# Side-chain replacements in a nanobody against a fungal YjgF-like protein

The target is a YjgF-like protein from fungi: MSAISNHDYPGYEVLGNVFNISAAASFPPGCRIVATSGQIADNHSPQWGTHAEQFEKSLTNIQRSLAAASPHIKDPEELWAGVFNMTSFHVGKLTKEQQQQLASLARRFFGKNKPAWAAICVLALFPDEALVEVQVQAAYKEN

The starting nanobody, numbered sequentially along its chain, is: QVQLQESGGGLVQPGGSLRLSCAASGTDSSVDSMGWYRQAPGKERELVASILDDGSIKYAESVEGRFTISRDNVKNTLYLQMNSLKPEDTAMYYCRDYFEFSWGQGTQVTVSS

A model of the two together, with the target as the first chain:
């Protein structure tokens, strides 16, 4: 029962399926908006992992952040269905293989939901070990 | 960076067939998520067929049943088999690499008697 509507202009649908994105997302008035801080990979060990592993860990921390803001939402699929915007930051240029891994991993968390998403290449993130940082915005029906 | 070069266009009579090729070269030249587009004079470029890395294929309604998209990831080549060609299929045909946001230069297909 997601509040999010996803929109494509004519011809965008193939590109959207390639990258798991929508051209735009909207939601009705009265929704509770949740914004997360930027989430980086879990650093419980000295090894942060590959770019793809860090992206997955960042998405896992996004899920934890969304759950913390909505303790009444028990189903992770419902948490992700409310996400309408994602911005991800990536150190360095993305190869085709990395882009494919991002799209594939995003599909696992979002399912059929395709957020508005910008993936941005940057010179560096904080701390130096971080290759990926992700933040999202979500909208949920009140109550 | 990928470079895409189409070939196989030409002049053909209605009912005829052509096979287009799109050779990919350069850095990141795999043909995992690709599409064929066409542009007729005075019209906008439109999707003809796409094939994605998960194997899913989509065709424009106007070509379904007549055209077949395929690829060869060993040769890094995308193909479009065009059968039962009609005058309405006359256009410049372009291949596209979606992950690279790249287009080829195009190959002309002209269907006339």
């Amino acid at each position: 029962m997601s509040a999010i509507s996803n929109h494509d202009y004519p011809g965008y649908e193939v590109l959207g399926n390639v990258f798991n994105i929508s051209a735009a997302a909207s939601f009705p008035p009265g929704c509770r908006i949740v914004a997360t801080s930027g989430q980086i990979a879990d650093n419980h060990s000295p090894q942060w992992g590959t770019h793809a592993e860090q992206f997955e860990k960042s998405l896992t921390n996004i899920q934890r952040s969304l759950a913390a803001a909505s303790p009444h939402i028990k189903d992770p699929e419902e948490l992700w269905a409310g996400v309408f915007n994602m911005t991800s930051f990536h150190v360095g240029k993305l190869t085709k293989e990395q882009q494919q891994q991002l799209a594939s991993l995003a599909r696992r968390f979002f399912g059929k939901n395709k957020p508005a998403w910008a993936a941005i290449c940057v010179l560096a993130l904080f701390p130096d070990e971080a290759l990926v940082e992700v933040q999202v915005q979500a909208a949920y029906k009140e109550n | 960076q990928v470079q895409l070069q189409e070939s196989g266009g030409g002049l053909v009579q209605p009912g005829g067939s052509l096979r287009l090729s799109c050779a990919a070269s350069g850095t990141d030249s795999s043909v995992d998520s690709m599409g064929w587009y066409r542009q007729a004079p005075g019209k906008e470029r439109e999707l003809v067929a796409s094939i994605l890395d998960d194997g899913s294929i989509k065709y424009a309604e106007s070509v379904e049943g007549r055209f077949t998209i395929s690829r060869d990831n060993v040769k890094n080549t995308l193909y479009l088999q065009m059968n039962s060609l009609k005058p309405e299929d006359t256009a410049m045909y372009y291949c596209r690499d979606y992950f690279e946001f790249s287009w080829g230069q195009g190959t002309q297909v002209t269907v006339s008697s």

All structures and binding outcomes here are computational estimates, and none has been measured.

Trial 1. The replacement Y98->F in the binder's CDR3 has an essentially neutral predicted effect. Tyrosine rests against target V14 and V18, and phenylalanine keeps both while also reaching L15. A ring without the hydroxyl seems suited to these aliphatic side chains, but the added contact brings no clear gain. The starting design remains the parent, the design on which the next trial is built.

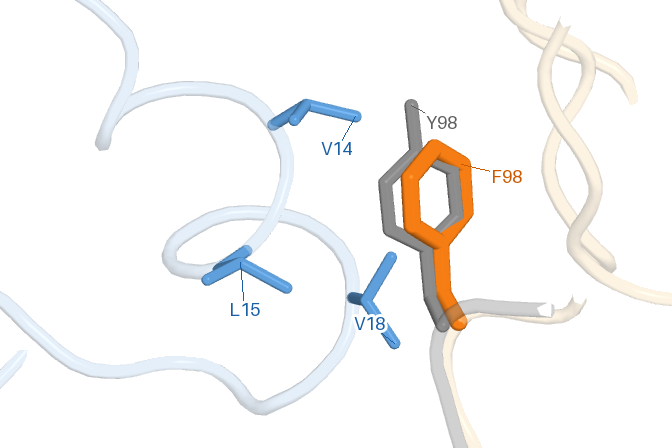
Binder Y98->F beside target V14, L15 and V18, with the old side chain in gray, the new one in orange and target residues in blue. Only one of the repeated predictions is pictured each time, with dashes for its possible hydrogen bonds; the text goes by what most predictions agree on, which may be fewer bonds.

Trial 2. For F99->W, also in CDR3, the predicted effect is positive. Phenylalanine already bridges two helical stretches of the target, touching V18 and F19 on one and K96, Q99 and Q100 on the other. Tryptophan retains these contacts and extends to target A103, so the larger indole probably fills the space more completely. This variant becomes the parent.

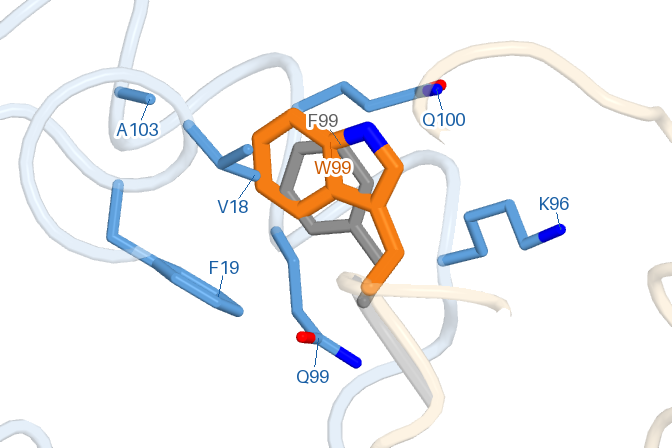
Binder F99->W among target V18, F19, K96, Q99, Q100 and A103.

Trial 3. E100->L in CDR3 leaves the prediction about where it was. Both side chains lie against target K96, and binder D32 gains a salt bridge to that lysine. The glutamate forms no salt bridge itself, which may explain why its charge is dispensable. The parent is unchanged.

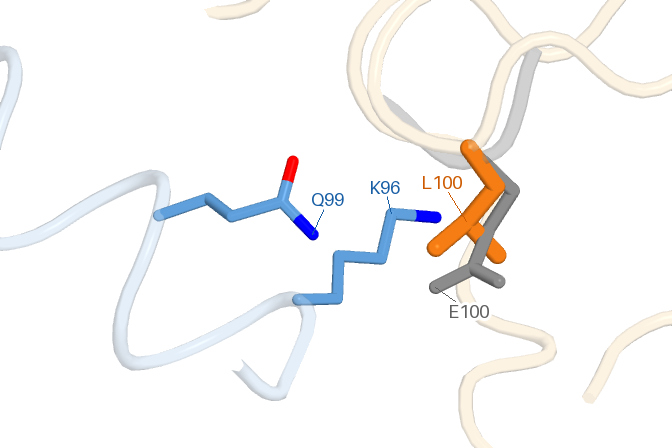
Binder E100->L with target K96 and Q99.

Trial 4. W99->V in CDR3 has a strongly negative predicted effect. The parent's tryptophan spans the target from V18 and F19 to A103, whereas the valine variant cannot be placed on the target with confidence. A short, branched side chain presumably cannot cover that distance, so hydrophobicity alone appears insufficient. The binder keeps W99.

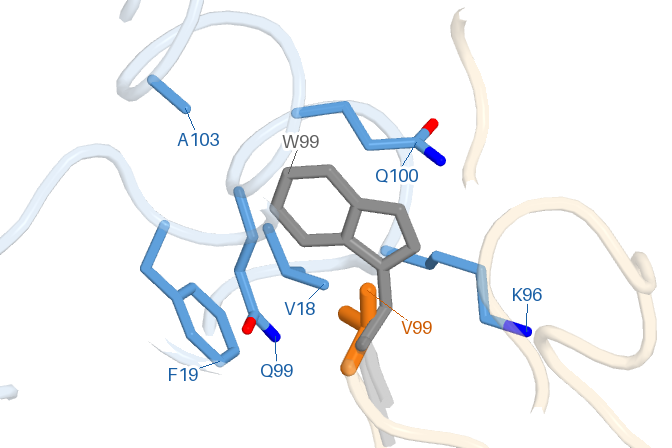
Binder W99->V with target V18, F19, K96, Q99, Q100 and A103.

Trial 5. With D28->L in CDR1, the predicted effect is negative. Aspartate lies against target K96 and hydrogen-bonds to it through the binder's backbone, while leucine makes no lasting contact. Binder S30 gains a hydrogen bond to the same lysine, apparently without compensating. An acidic side chain may help hold this loop near the positive charge, and the parent retains it.

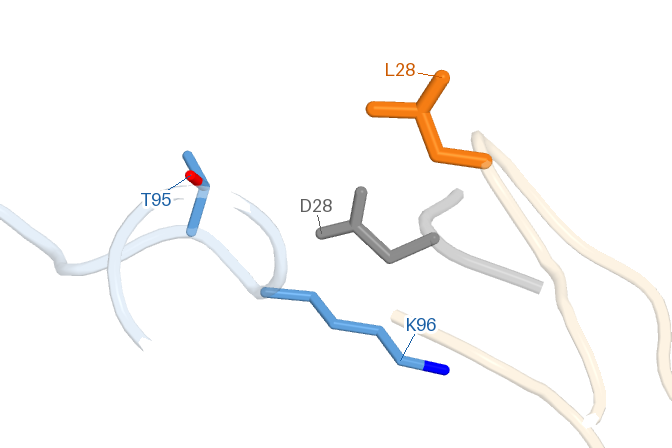
Binder D28->L near target T95 and K96.

Trial 6. The combination D28->N/S30->N/F101->V alters CDR1 and CDR3, and its predicted effect is strongly negative. In the parent, the backbones of D28 and S30 hydrogen-bond to target K96, and F101 covers target L15 and F19. The variant yields no reliable model of the complex and is dropped. Losing a charge near the lysine and shrinking an aromatic side chain are both plausible causes, but the trial cannot separate the three replacements.

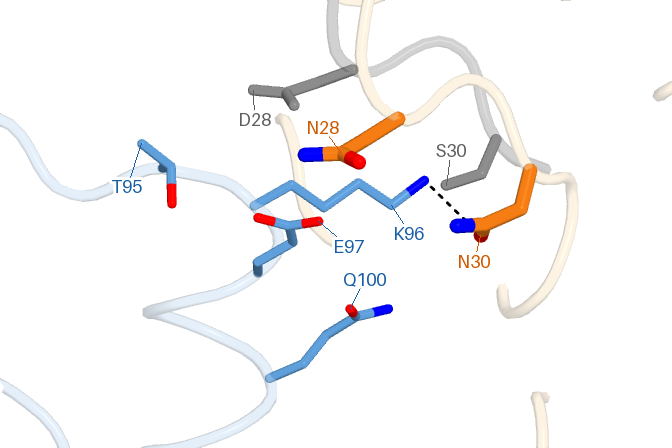
Binder D28->N/S30->N with target T95, K96, E97 and Q100.

Trial 7. D32->A/D53->G/F101->L changes all three CDRs, with a strongly negative predicted effect. The parent's D32 hydrogen-bonds to target Q100, its D53 only grazes that glutamine, and its F101 meets target L15 and F19. No dependable binding arrangement emerges for the variant. Alanine cannot supply a side-chain hydrogen bond, glycine may loosen CDR2, and leucine lacks a flat ring, so any of them could contribute. None is kept.

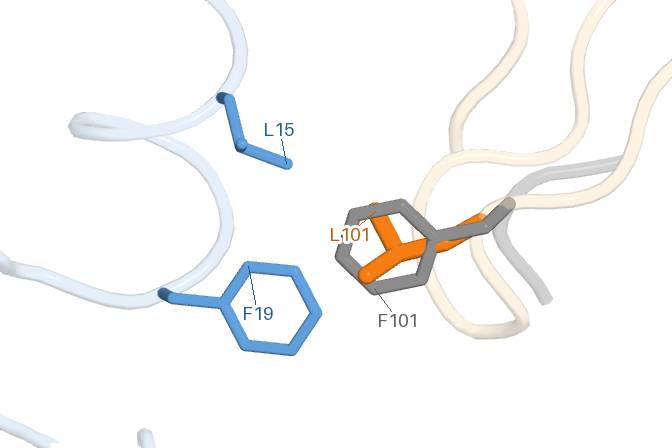
Binder F101->L beside target L15 and F19.

Trial 8. The predicted effect of S30->G/D32->M in CDR1 is negative. The hydrogen bonds from these positions to target K96 and Q100 disappear, and neither new residue holds a contact. Their neighbors let go as well: binder D28 loses its packing and backbone hydrogen bond with target K96, and binder S33 leaves target V18. This pattern suggests that much of the loop shifts or loosens. The parent stands.

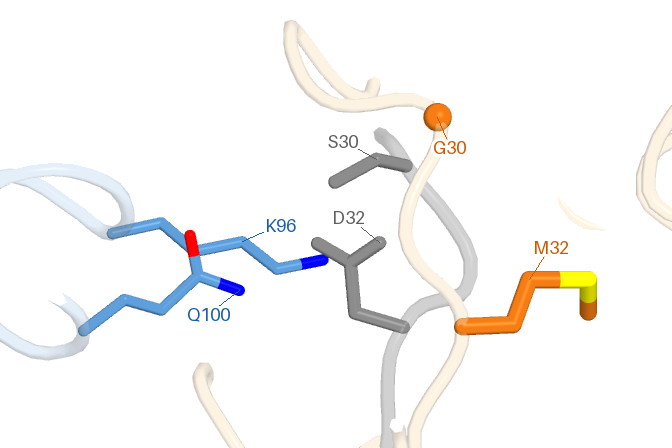
Binder S30->G/D32->M with target K96 and Q100.

Trial 9. S30->N/K58->I/W99->F, one replacement in each CDR, gives a negative predicted effect. Binder N30 keeps the backbone hydrogen bond to target K96 and adds one from its side chain. Binder position 58 stays peripheral, brushing target V14 and N17 instead of E13 and V14. Phenylalanine gives up target A103, and binder D32 loses its hydrogen bond to target Q100. Reversing the gain of trial 2 is a likely cause, though it is not isolated here, and the set is discarded.

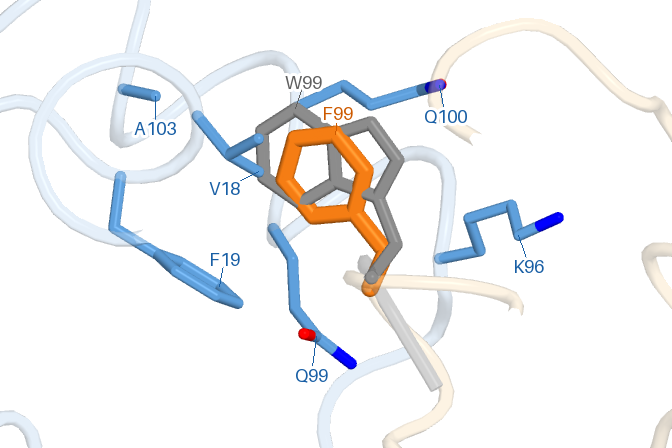
Binder W99->F among target V18, F19, K96, Q99, Q100 and A103.

Trial 10. For D32->Q/S50->D, in CDR1 and CDR2, the predicted effect is strongly negative. In the parent, D32 hydrogen-bonds to target Q100 and S50 lightly touches target V14. The variant's placement is too uncertain to show new contacts. The pair removes a negative charge near target K96 and introduces one beside a nonpolar valine, and either could be costly. Neither is carried forward.

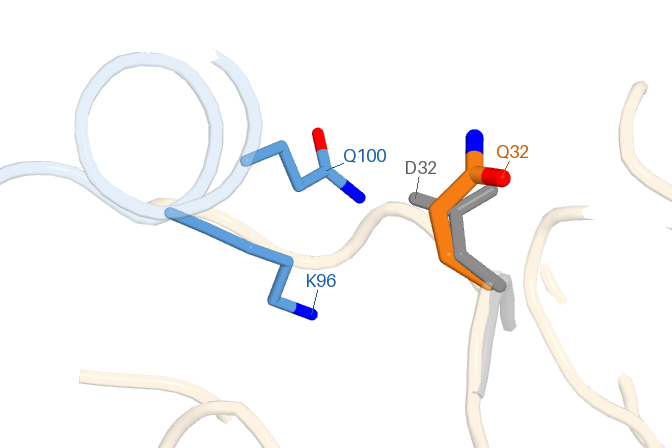
Binder D32->Q with target K96 and Q100.

Trial 11. Y98->F/E100->L joins the CDR3 replacements of trials 1 and 3, and the predicted effect is positive. Binder F98 adds target L15 to its contacts with V14 and V18, while binder L100 stays against target K96. Elsewhere in the binder, D32 gains a salt bridge to that lysine, D28 loses its backbone hydrogen bond to it, and framework L47 settles against target V14. Each replacement is neutral alone, so small benefits may be adding up, although Y98->F was first tried without W99. The variant becomes the parent.

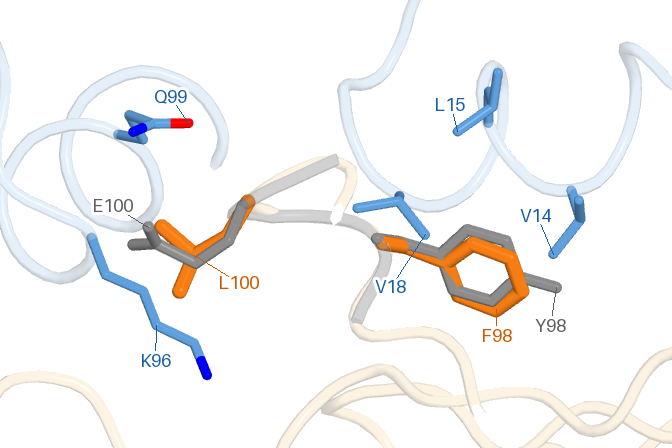
Binder Y98->F/E100->L with target V14, L15, V18, K96 and Q99.

Trial 12. F101->G in CDR3 has a negative predicted effect. The phenyl ring covers target L15 and F19, whereas glycine has no persistent contact. This single replacement supports a role for the ring in burying that nonpolar patch, though the extra flexibility of glycine could also matter. The parent keeps F101.

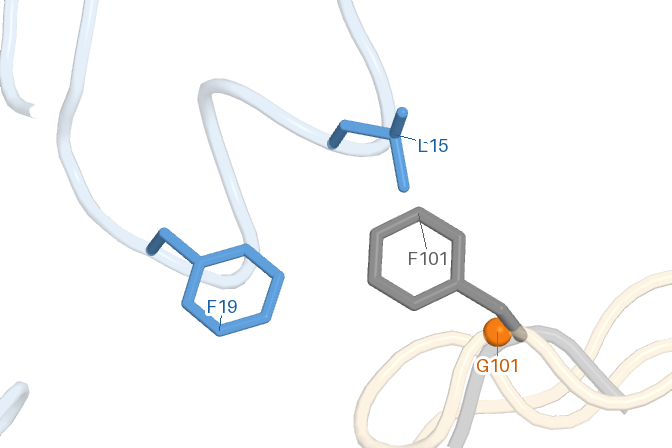
Binder F101->G beside target L15 and F19.

Trial 13. With S30->W/D97->I/F98->M, in CDR1 and CDR3, the predicted effect is strongly negative. The parent holds target K96 through the S30 backbone and a D97 salt bridge, and sets F98 against target V14, L15 and V18. No trustworthy complex is predicted for the variant. Isoleucine cannot form the salt bridge, but the bulky tryptophan or the loss of the phenyl ring may be just as responsible. The parent is retained.

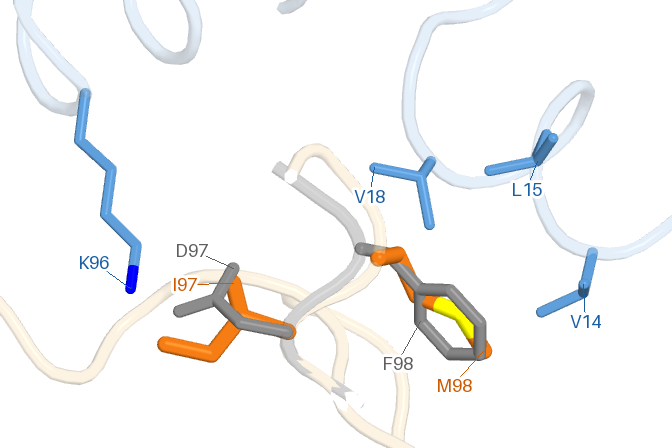
Binder D97->I/F98->M, with the variant superimposed on the parent's pose, beside target V14, L15, V18 and K96.

Trial 14. D28->E/S29->A/G55->D, in CDR1 and CDR2, has a positive predicted effect. The parent's D28 simply rests against target K96, while E28 also hydrogen-bonds to that residue's backbone, probably because glutamate reaches one methylene farther. Binder positions 29 and 55 have no stable target contact before or after. The new bond is the most visible explanation, but indirect effects on loop shape cannot be excluded. All three replacements enter the parent.

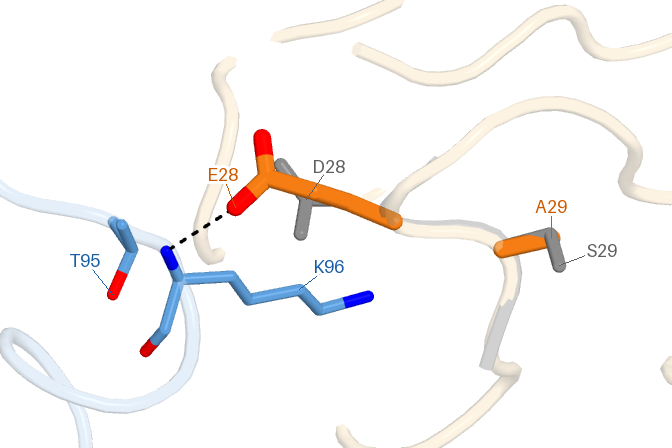
Binder D28->E/S29->A near target T95 and K96.

Trial 15. The predicted effect of D97->Y/L100->Y in CDR3 is strongly negative. Binder Y97 offers target K96 a hydrogen bond in place of a salt bridge, and Y100 only skims the lysine that leucine lay against. In CDR1, E28 loses its packing and hydrogen bond with that lysine, and S30 loses its backbone hydrogen bond. The two rings may crowd the site while also removing a complementary charge. Both are rejected.

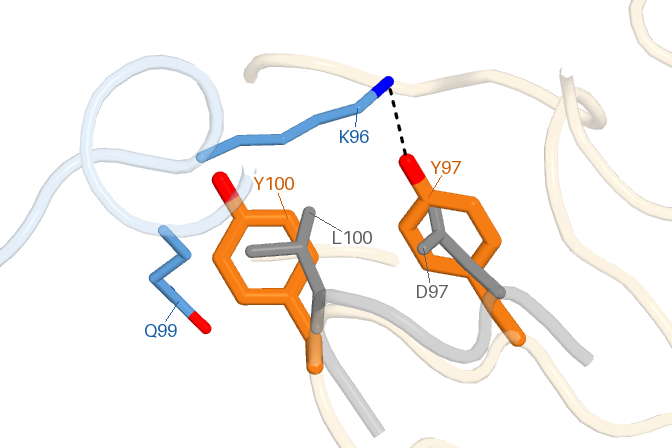
Binder D97->Y/L100->Y with target K96 and Q99.

The best design overall comes from trial 14 and carries D28->E/S29->A/G55->D/Y98->F/F99->W/E100->L. Relative to the starting nanobody, the predicted effect is strongly positive, although confidence in the modelled interface is only moderate.

Its sequence is: QVQLQESGGGLVQPGGSLRLSCAASGTEASVDSMGWYRQAPGKERELVASILDDDSIKYAESVEGRFTISRDNVKNTLYLQMNSLKPEDTAMYYCRDFWLFSWGQGTQVTVSS

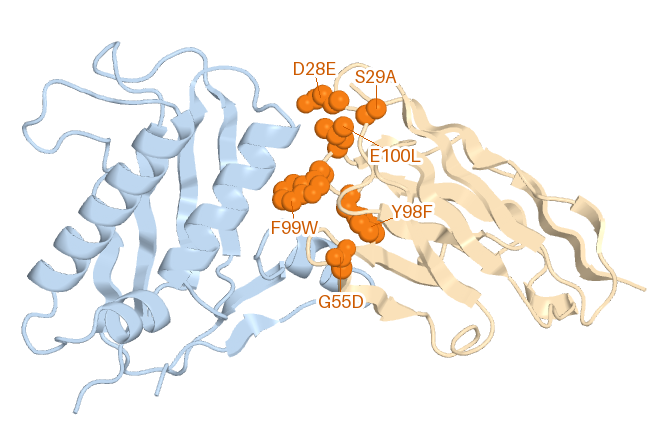
The whole final complex, with the target in pale blue, the binder in pale orange and side chains that differ from the start as orange spheres.

Against this target, the predictions favor a binder that covers the nonpolar helical surface formed by target V14, L15, V18 and F19 with aromatic CDR3 side chains. Binder position 99 does best with tryptophan, which reaches across to target A103; phenylalanine does less well and valine far less. Phenylalanines at binder positions 98 and 101 cover the adjoining surface, supported by binder S33, L47 and L52.

The predictions also favor acidic and polar partners around target K96. Binder D32 and D97 form salt bridges with it, E28 and S30 supply hydrogen bonds, and L100 lies alongside, while D32 also hydrogen-bonds to target Q100. Most of these preferences rest on combined replacements and are correspondingly less certain. The changes to avoid, as modelled, are shrinking binder W99, stripping the ring from F101, placing leucine at position 28, and combinations that remove the charge of D32 or D97 or crowd the target lysine with large rings.